# Changes to a minibinder against a YbjN domain-containing protein

The target was a YbjN domain-containing protein from Paracoccaceae.

Target sequence: MKSPVTTAPLALALSLTAMPLWAQQADPESLQRQAMLLGPARMETAAGQLSIFGESGAASYVALATGPDCTETGSACDRIQFQAVAPPVEGDPVADWQADGLGGTLATGTDGWLVLSDETTLGDPAAAFEDWASLMAEFQARFGR

Starting binder: QKEKRKRLREKFYEILFLQKLFLKNTGSKEEAARIFKEMMKEVVEEMEEEADEEDEEEMRRMYEKFLNFV

Co-folded model of the target and the binder:
Amino acid sequence: MKSPVTTAPLALALSLTAMPLWAQQADPESLQRQAMLLGPARMETAAGQLSIFGESGAASYVALATGPDCTETGSACDRIQFQAVAPPVEGDPVADWQADGLGGTLATGTDGWLVLSDETTLGDPAAAFEDWASLMAEFQARFGR
Amino acid sequence: QKEKRKRLREKFYEILFLQKLFLKNTGSKEEAARIFKEMMKEVVEEMEEEADEEDEEEMRRMYEKFLNFV
């Protein structure tokens, strides 16, 4: 039965070759289009990096496009990092966020402000921004004023 | 009126702290000041439209402190 393993691994290998789709790169127009679906958005080149300044619901966020071949105009970027902030609250919101398995990373800054961060791939820019919008909705529900 | 002014003040501080994060992540004071000055100007203009004379002076002081922040 050593030969049957070869057939099954080939099928699994074909499934694993779908992983190169995760290394797919986005263009700046697709990134801008996705950000605009969430709310008003502005694209800037700052410090040699494409930055997106957007809104999701009533809250603002910043996104930084990155990647080994990512240009300052946002071509060939394969990762994106989102960040948003909220004012301090009582209790232990970081522990609550982690305990609830909500995704992203919630942290406290030096002045007590909350920082929500998430980094993901741009193989599917729509999925990346949709996931961020979901995180932002929960963030605003817990910490919006 | 009073609720709108509260939301605008909260927006002001949200933008200020996003600027602090952006500066930390990129290290570029000049770019952070340029970009967030434009974002903050819009918020301040709305706050001035909703404010009375006393609120306008406070808002002007906040904006001037923001321009000198970095």
């Amino acid at each position: 039965m050593k030969s049957p393993v070869t057939t099954a691994p080939l099928a699994l290998a074909l499934s694993l070759t779908a992983m190169p789709l995760w290394a797919q790169q986005a263009d700046p127009e697709s990134l801008q289009r996705q950000a605009m679906l969430l709310g008003p958005a502005r694209m800037e080149t700052a410090a040699g990096q494409l930055s997106i300044f957007g809104e999701s619901g009533a809250a603002s966020y910043v996104a930084l496009a990155t990647g080994p071949d990512c240009t300052e105009t946002g071509s060939a970027c394969d990762r994106i990092q989102f960040q948003a902030v909220a004012p301090p609250v009582e209790g232990d919101p970081v522990a609550d966020w982690q305990a609830d398995g909500l995704g992203g990373t919630l942290a406290t800054g030096t002045d007590g402000w909350l920082v929500l961060s998430d980094e993901t791939t741009l193989g599917d820019p729509a999925a990346a921004f949709e996931d961020w919008a979901s995180l932002m909705a929960e963030f605003q529900a817990r910490f919006g004023r | 009126q009073k609720e709108k002014r509260k939301r605008l003040r909260e927006k002001f501080y949200e933008i200020l702290f996003l600027q602090k994060l952006f500066l930390k992540n990129t290290g570029s004071k000049e770019e952070a000041a340029r970009i967030f000055k434009e974002m903050m100007k819009e918020v301040v203009e709305e706050m001035e439209e909703e404010a009375d004379e006393e609120d306008e002076e406070e808002m002007r002081r906040m904006y001037e402190k923001f321009l000198n922040f970095v």

Every structure and binding outcome here was computed, with no measured affinity behind it.

1. The first candidate made the binder changes E10->N, S28->A and E31->D. E10 had grazed target R145, S28 had brushed target A47, and E31 had rested on target A46. With the starting design as the baseline, the changes raised predicted affinity and were kept. A28 settled against target A47, while D31 retained target A46 and hydrogen-bonded to the neighboring A47 backbone. N10 had no steady partner. A closer fit around that target loop probably helped, though no change was tested alone.

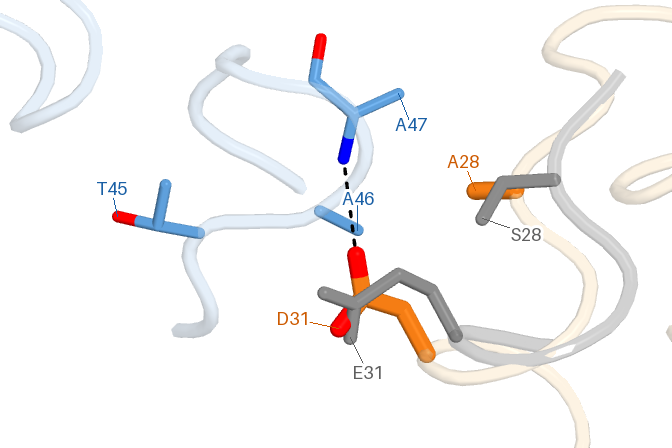
Binder changes E31->D and S28->A beside target T45, A46 and A47, with old side chains gray, new ones orange and target residues blue. Only one of the repeated predictions is pictured each time, with dashes for its possible hydrogen bonds; the discussion ignores those that don't recur across predictions.

2. Next came E14->S, R34->N and E42->D. Binder E14 had lain against target A59 and S60, hydrogen-bonding to the latter's backbone, while R34 and E42 had formed salt bridges with target E44 and R42, respectively. The model estimated that binding was greatly diminished, and the baseline stood. D42 kept its bridge, but N34 lost its partner and S14 made only glancing contacts. Losing an anchor on each of two helices was the likely cost.

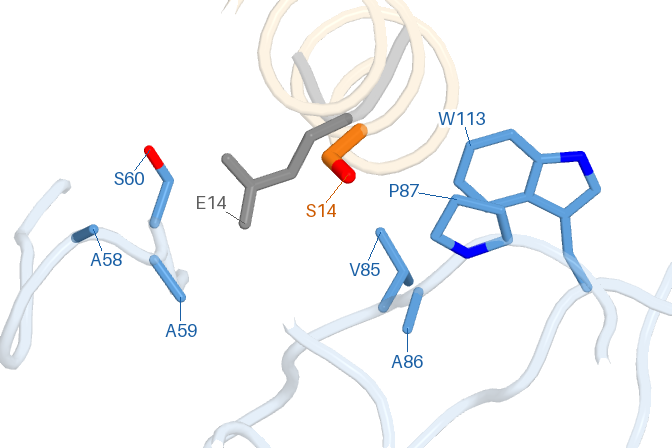
Binder change E14->S with target A59, S60, V85 and W113.

3. This candidate combined Y13->F, E14->Q, R34->N and E38->D. Y13 had leaned on target W113, E14 had bonded to target S60, and R34 and E38 had paired with target E44 and R42. The predicted effect was a large reduction in binding. F13, Q14 and D38 preserved those partners, but N34 did not, and binder K11 and E42 lost bonds to target S60 and R42. Even conservative changes apparently disturbed the wider polar network.

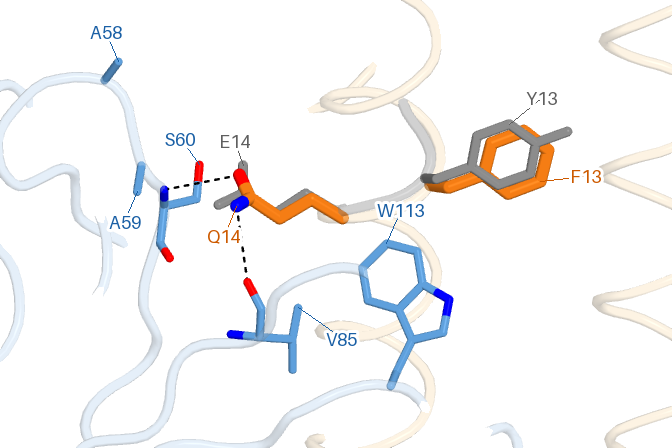
Binder changes E14->Q and Y13->F with target S60, V85 and W113.

4. Y13->E, K20->M and N25->Q all fell on the first helix. Y13 had touched target W113, K20 had bridged to target D111, and N25 had hydrogen-bonded to target Q83. Under these changes, predicted affinity went up, giving a new baseline. E13 stayed against target W113 and added a salt bridge to target R145, while M20 and Q25 made only light contact. The new charge pair, with added packing of binder L18 on target Y61 and V62, plausibly outweighed the lost bonds.

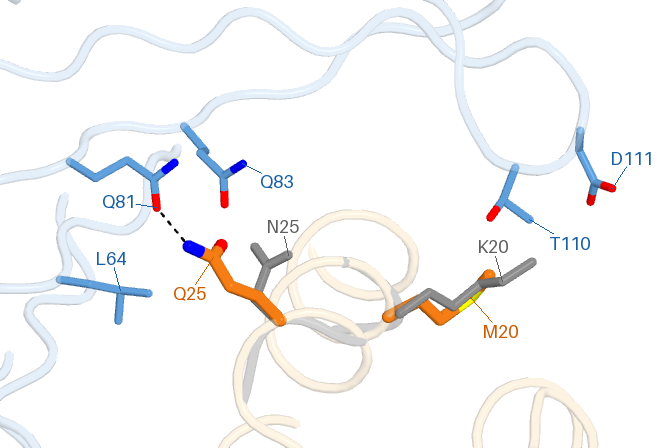
Binder changes N25->Q and K20->M with target L64, Q81, Q83, T110 and D111.

5. F17->H, M39->L and F69->W altered each binder helix. F17 had covered target T110, D111 and W113, M39 had met target F53, and F69 had skimmed target T110. Against the baseline, the set lowered predicted affinity and was dropped. H17 hydrogen-bonded to target W113 and L39 still met target F53, but W69 found no steady partner. Binder E42 also lost its salt bridge, so the cost could not be assigned to one position.

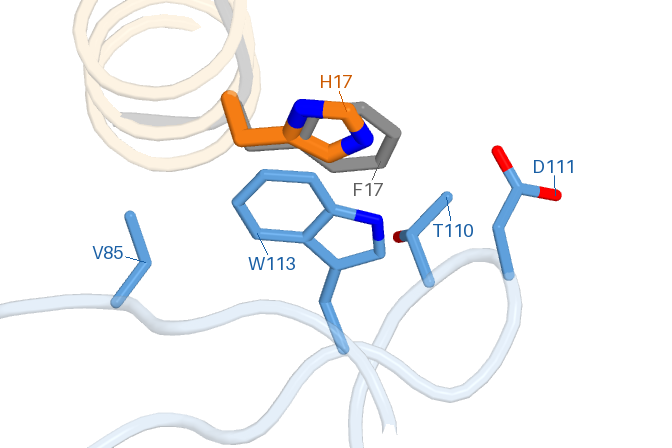
Binder change F17->H with target T110, D111 and W113.

6. The changes here were N10->F, L18->A and A28->I. In the baseline, N10 hydrogen-bonded to target R145, L18 sat on target S60, Y61, V62 and V85, and A28 grazed target A46 and A47. The model estimated far weaker binding and could not place the binder reliably. Trimming leucine to alanine may have left a cavity over the target's strands, although the bulkier residues at 10 and 28 could also have interfered.

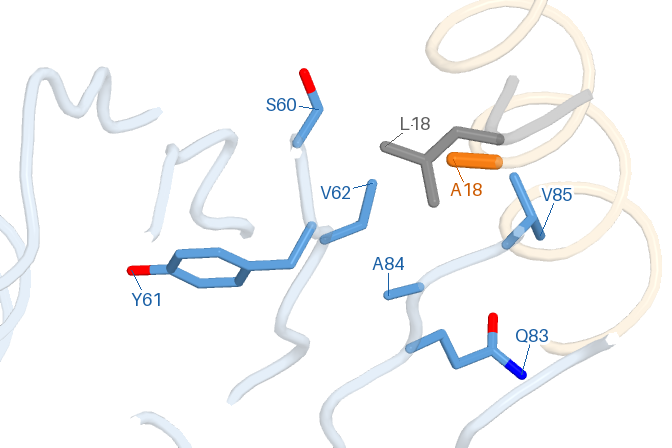
Binder change L18->A with target S60, Y61, V62 and V85.

7. E14->I, F22->H and F69->D came together. E14 had bonded to target S60, F22 had spanned target A46, S51, F53, V62 and L64, and F69 had brushed target T110. What this did, computationally, was reduce binding sharply. H22 hydrogen-bonded to target S51 but gave up target A46 and L64. I14 moved onto target W113, and binder K11 lost its hydrogen bonds. A polar ring probably suited this largely hydrophobic patch poorly, compounding the loss of E14.

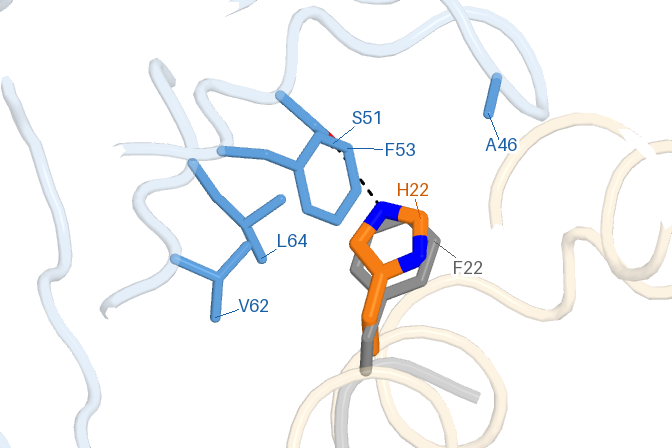
Binder change F22->H with target A46, S51, F53, V62 and L64.

8. E14->D, F17->T and I35->V each shortened a side chain. E14 had reached target S60, F17 the patch around target W113, and I35 target E44 and F53. With these changes, computed affinity went down. V35 kept its partners and T17 lay against target V85 and W113. D14 switched to a salt bridge with target R145, while binder K11 lost its bonds to target A58 and S60. The new bridge seemingly did not repay those losses.

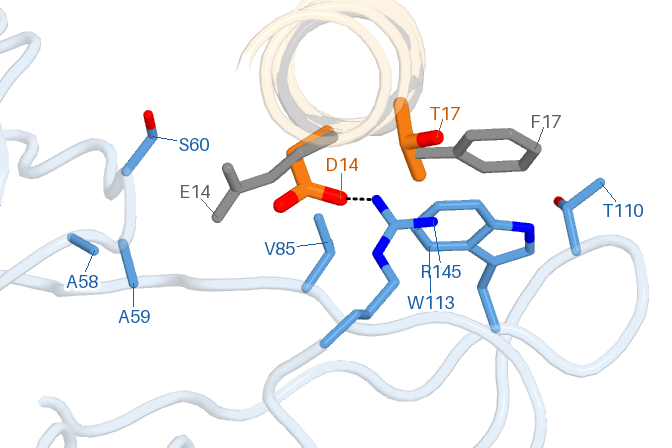
Binder changes E14->D and F17->T with target S60, V85, W113 and R145.

9. The next set was F17->V, R34->F and M39->R. F17 had rested around target W113, R34 had paired with target E44, and M39 had touched target F53. Relative to the baseline, it lowered predicted affinity greatly. V17 met target V85 and W113, and R39 added bonds to target G54, E55 and S60. However, F34 could not form a salt bridge and binder E42 lost its own, which may have outweighed the gains.

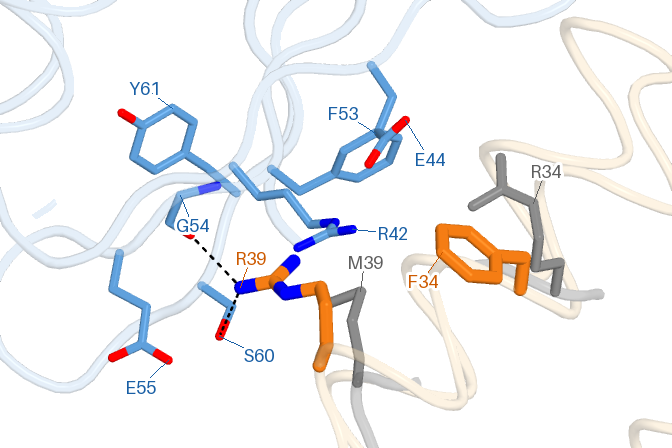
Binder changes M39->R and R34->F with target R42, E44, F53 and E55.

10. This candidate carried E14->L, Q19->L, E38->D and E46->D. The old residues had, in order, bonded to target S60, touched target F53, bridged to target R42 and sat near the like-charged target E55. By the model's estimate, binding diminished. L19 kept its contact and D46 escaped the repulsion, but D38 scarcely reached its partner. L14 shifted to target V85 and binder K11 again lost its hydrogen bonds, suggesting that hydrophobic contact was a poor substitute here.

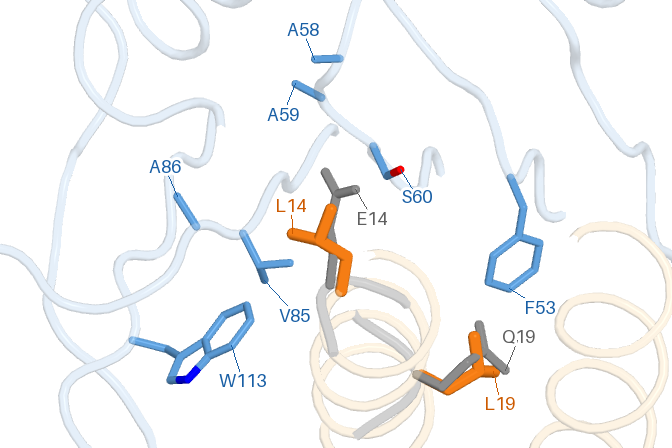
Binder changes E14->L and Q19->L with target F53, S60 and V85.

11. E13->I, D31->P and I35->K followed. E13 had engaged target W113 and R145, D31 target A46, and I35 target E44 and F53. Their net effect was to cut predicted binding severely. No trustworthy arrangement of the complex emerged, so contacts could not explain it. A lost salt bridge, proline's backbone constraint and a charge beside target F53 were all plausible causes.

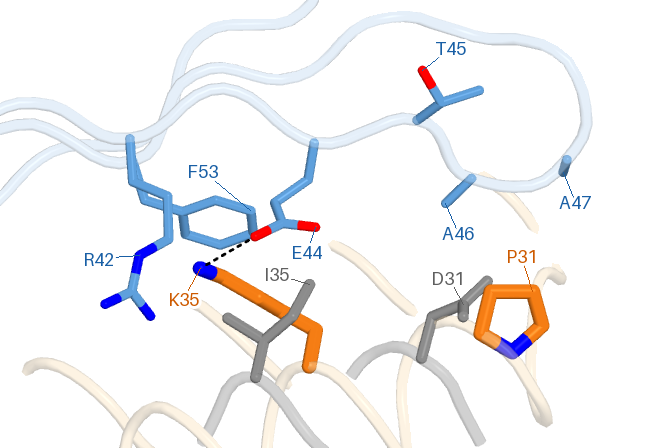
Binder changes I35->K and D31->P with target E44, A46 and F53.

12. E14->R, L21->R and E42->N made the binder more positive. E14 had bonded to target S60, L21 had lain on target Q83 and V115, and E42 had paired with target R42. Under this set, expected affinity fell steeply. R21 kept both partners, hydrogen-bonding to target Q83, but R14 moved to target W113 and N42 lost the bridge. Binder N10 and K11 also shed contacts. Added positive charge may have been unwelcome near the target's arginines.

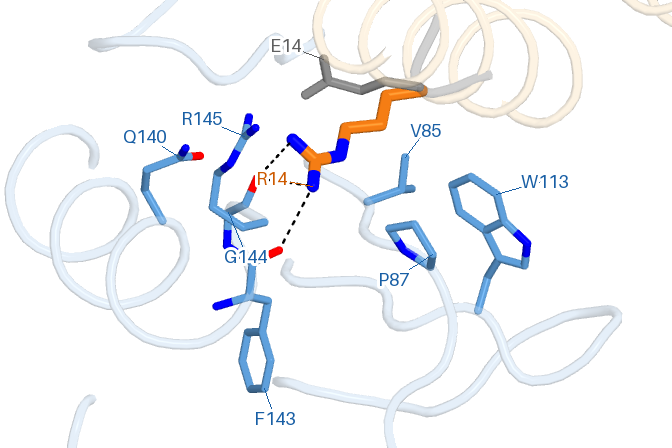
Binder change E14->R with target V85, P87, W113 and R145.

13. Tyrosines entered through N10->Y, K11->Y, M20->Y and E38->Y. N10 had held target R145, K11 had bonded to target E55, A58 and S60, M20 had grazed target T110, and E38 had bridged to target R42. Compared with the baseline, predicted affinity was far lower, and the binder's placement became uncertain. Bulky neutral rings presumably could not reproduce the charge pairs and hydrogen-bond geometry.

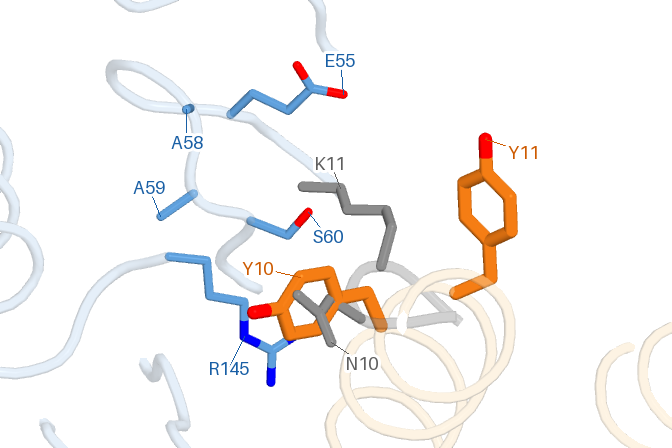
Binder changes K11->Y and N10->Y with target E55, A58, S60 and R145.

14. Then came K11->H, K24->D and F69->N. K11 had bridged to target E55 and hydrogen-bonded to target A58 and S60, whereas K24 and F69 had only skimmed target T110. The model estimated that the changes diminished binding. H11 hardly reached lysine's partners, and D24 and N69 had no lasting contacts. The loss of lysine's length and charge was the likeliest explanation, though it was not isolated.

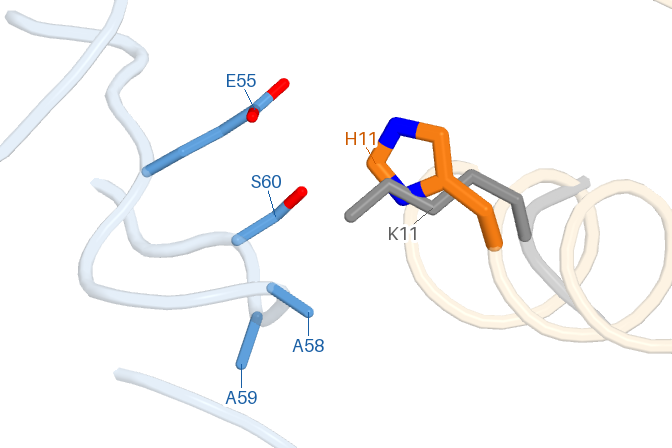
Binder change K11->H with target E55, A58 and S60.

15. This candidate joined N10->M, F17->L, R34->G and I35->Y. N10 had engaged target R145, F17 the patch around target W113, R34 target E44, and I35 target E44 and F53. The upshot was much weaker predicted binding. M10 moved to target P87, L17 met target V85 and W113, and Y35 lay on target R42 and F53. G34 offered target E44 only a backbone hydrogen bond, and binder E13 lost its bridge. Fewer charge pairs and a helix loosened by glycine may both have contributed.

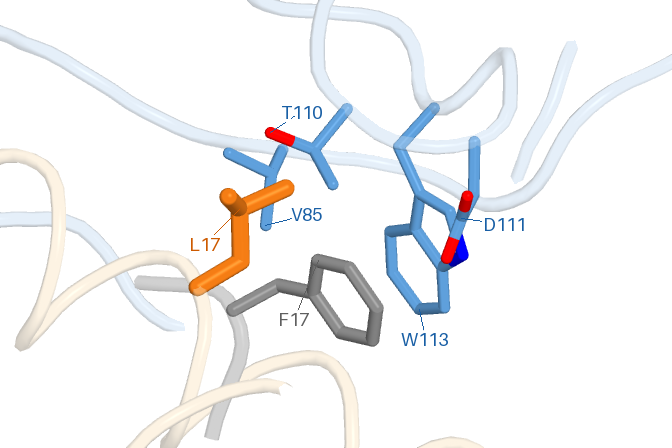
Binder change F17->L with target V85, T110, D111 and W113.

16. N10->W, K11->L and E14->W replaced neighbors on the first helix that had collectively bonded to target R145, E55, A58 and S60. Under these changes, modelled affinity dropped a long way, and no dependable binding geometry was found. Large hydrophobic side chains probably crowded this polar site while removing its bonds.

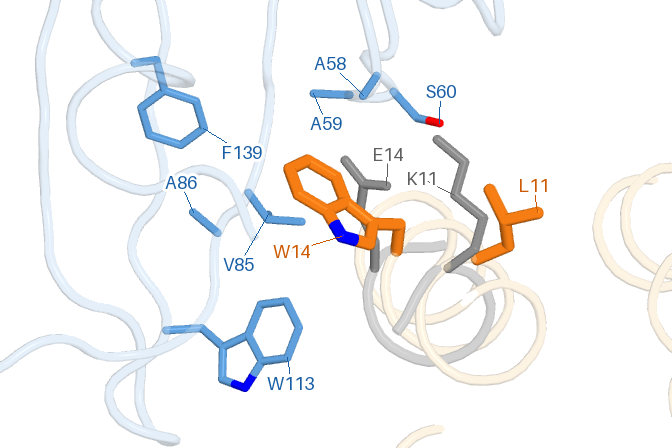
Binder changes E14->W and K11->L with target A58, S60, V85 and W113.

17. The next changes were R5->K, R7->M, F17->H and V70->L. Of the old residues, only F17 had steadily touched the target, at T110, D111 and W113. Against the baseline, the set raised predicted affinity and was carried forward. H17 lay against target T110 and W113 and hydrogen-bonded to the tryptophan, a plausible benefit of a polar ring. Yet the same change had appeared in the weaker candidate 5, without the T110 contact, so the accompanying changes evidently mattered.

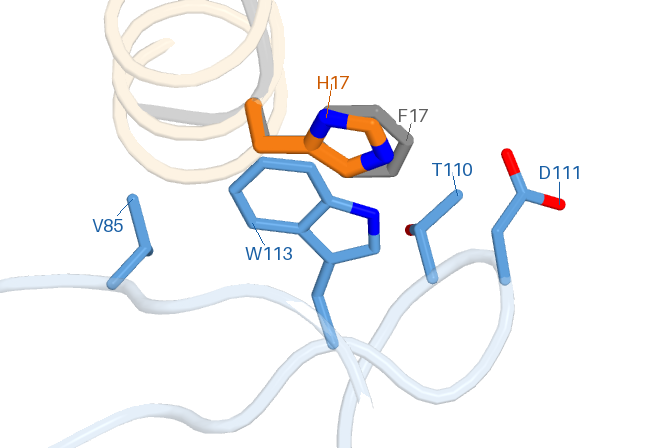
Binder change F17->H with target V85, T110, D111 and W113.

18. Q1->S, K65->S and N68->D altered the binder's N-terminus and third helix, at residues with no steady target contact. The model estimated that binding weakened, and the baseline stayed. The new residues also lacked partners, while binder H17 and M20 slipped off target T110. The contacts did not explain this apparently indirect effect.

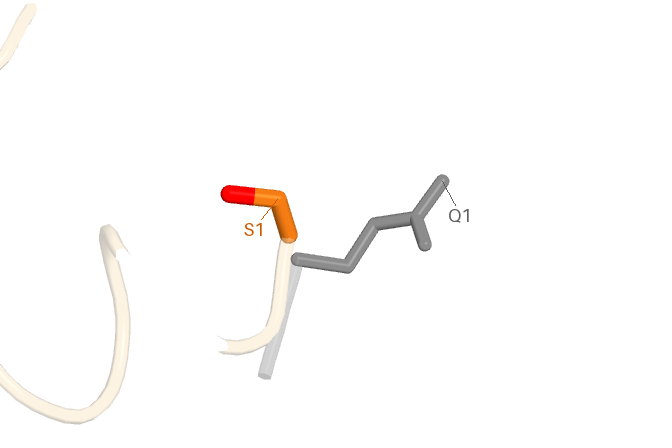
Binder change Q1->S, with no target residue near enough to be drawn.

The best design was candidate 17, which accumulated the changes from candidates 1, 4 and 17. It was predicted to bind far better than the start, with a confidently modelled interface.

Final binder: QKEKKKMLRNKFEEILHLQMLFLKQTGAKEDAARIFKEMMKEVVEEMEEEADEEDEEEMRRMYEKFLNFL

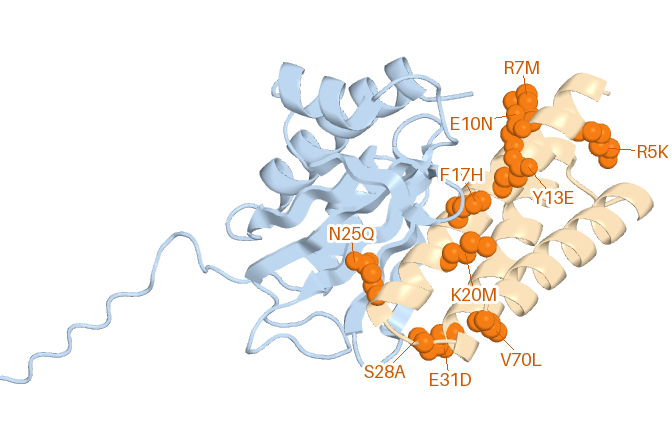
The final complex, with the target pale blue, the binder pale orange and side chains that differ from the start as orange spheres.

The predictions favored a hydrophobic center laid across the target's strands by two binder helices. Binder L18, L21 and F22 covered target V62, V85, V115, L64 and F53, with binder I35 and M39 also meeting F53. Candidates that shrank L18 or made L21 or F22 polar fared much worse, though always alongside other changes.

Around that center, the predictions favored polar side chains of matching reach and charge: binder K11 and E14 at target S60, N10 and E13 at target R145, R34 at target E44, and E38 and E42 at target R42. The best design also placed a histidine at 17 against target W113, a glutamine at 25 bonding to target Q81 and Q83, and short side chains at 28 and 31 near target A46 and A47.

The main thing to avoid was trading those polar anchors for bulk or for new contacts elsewhere. Every candidate that replaced binder K11, E14 or R34, even conservatively, was predicted to bind more weakly.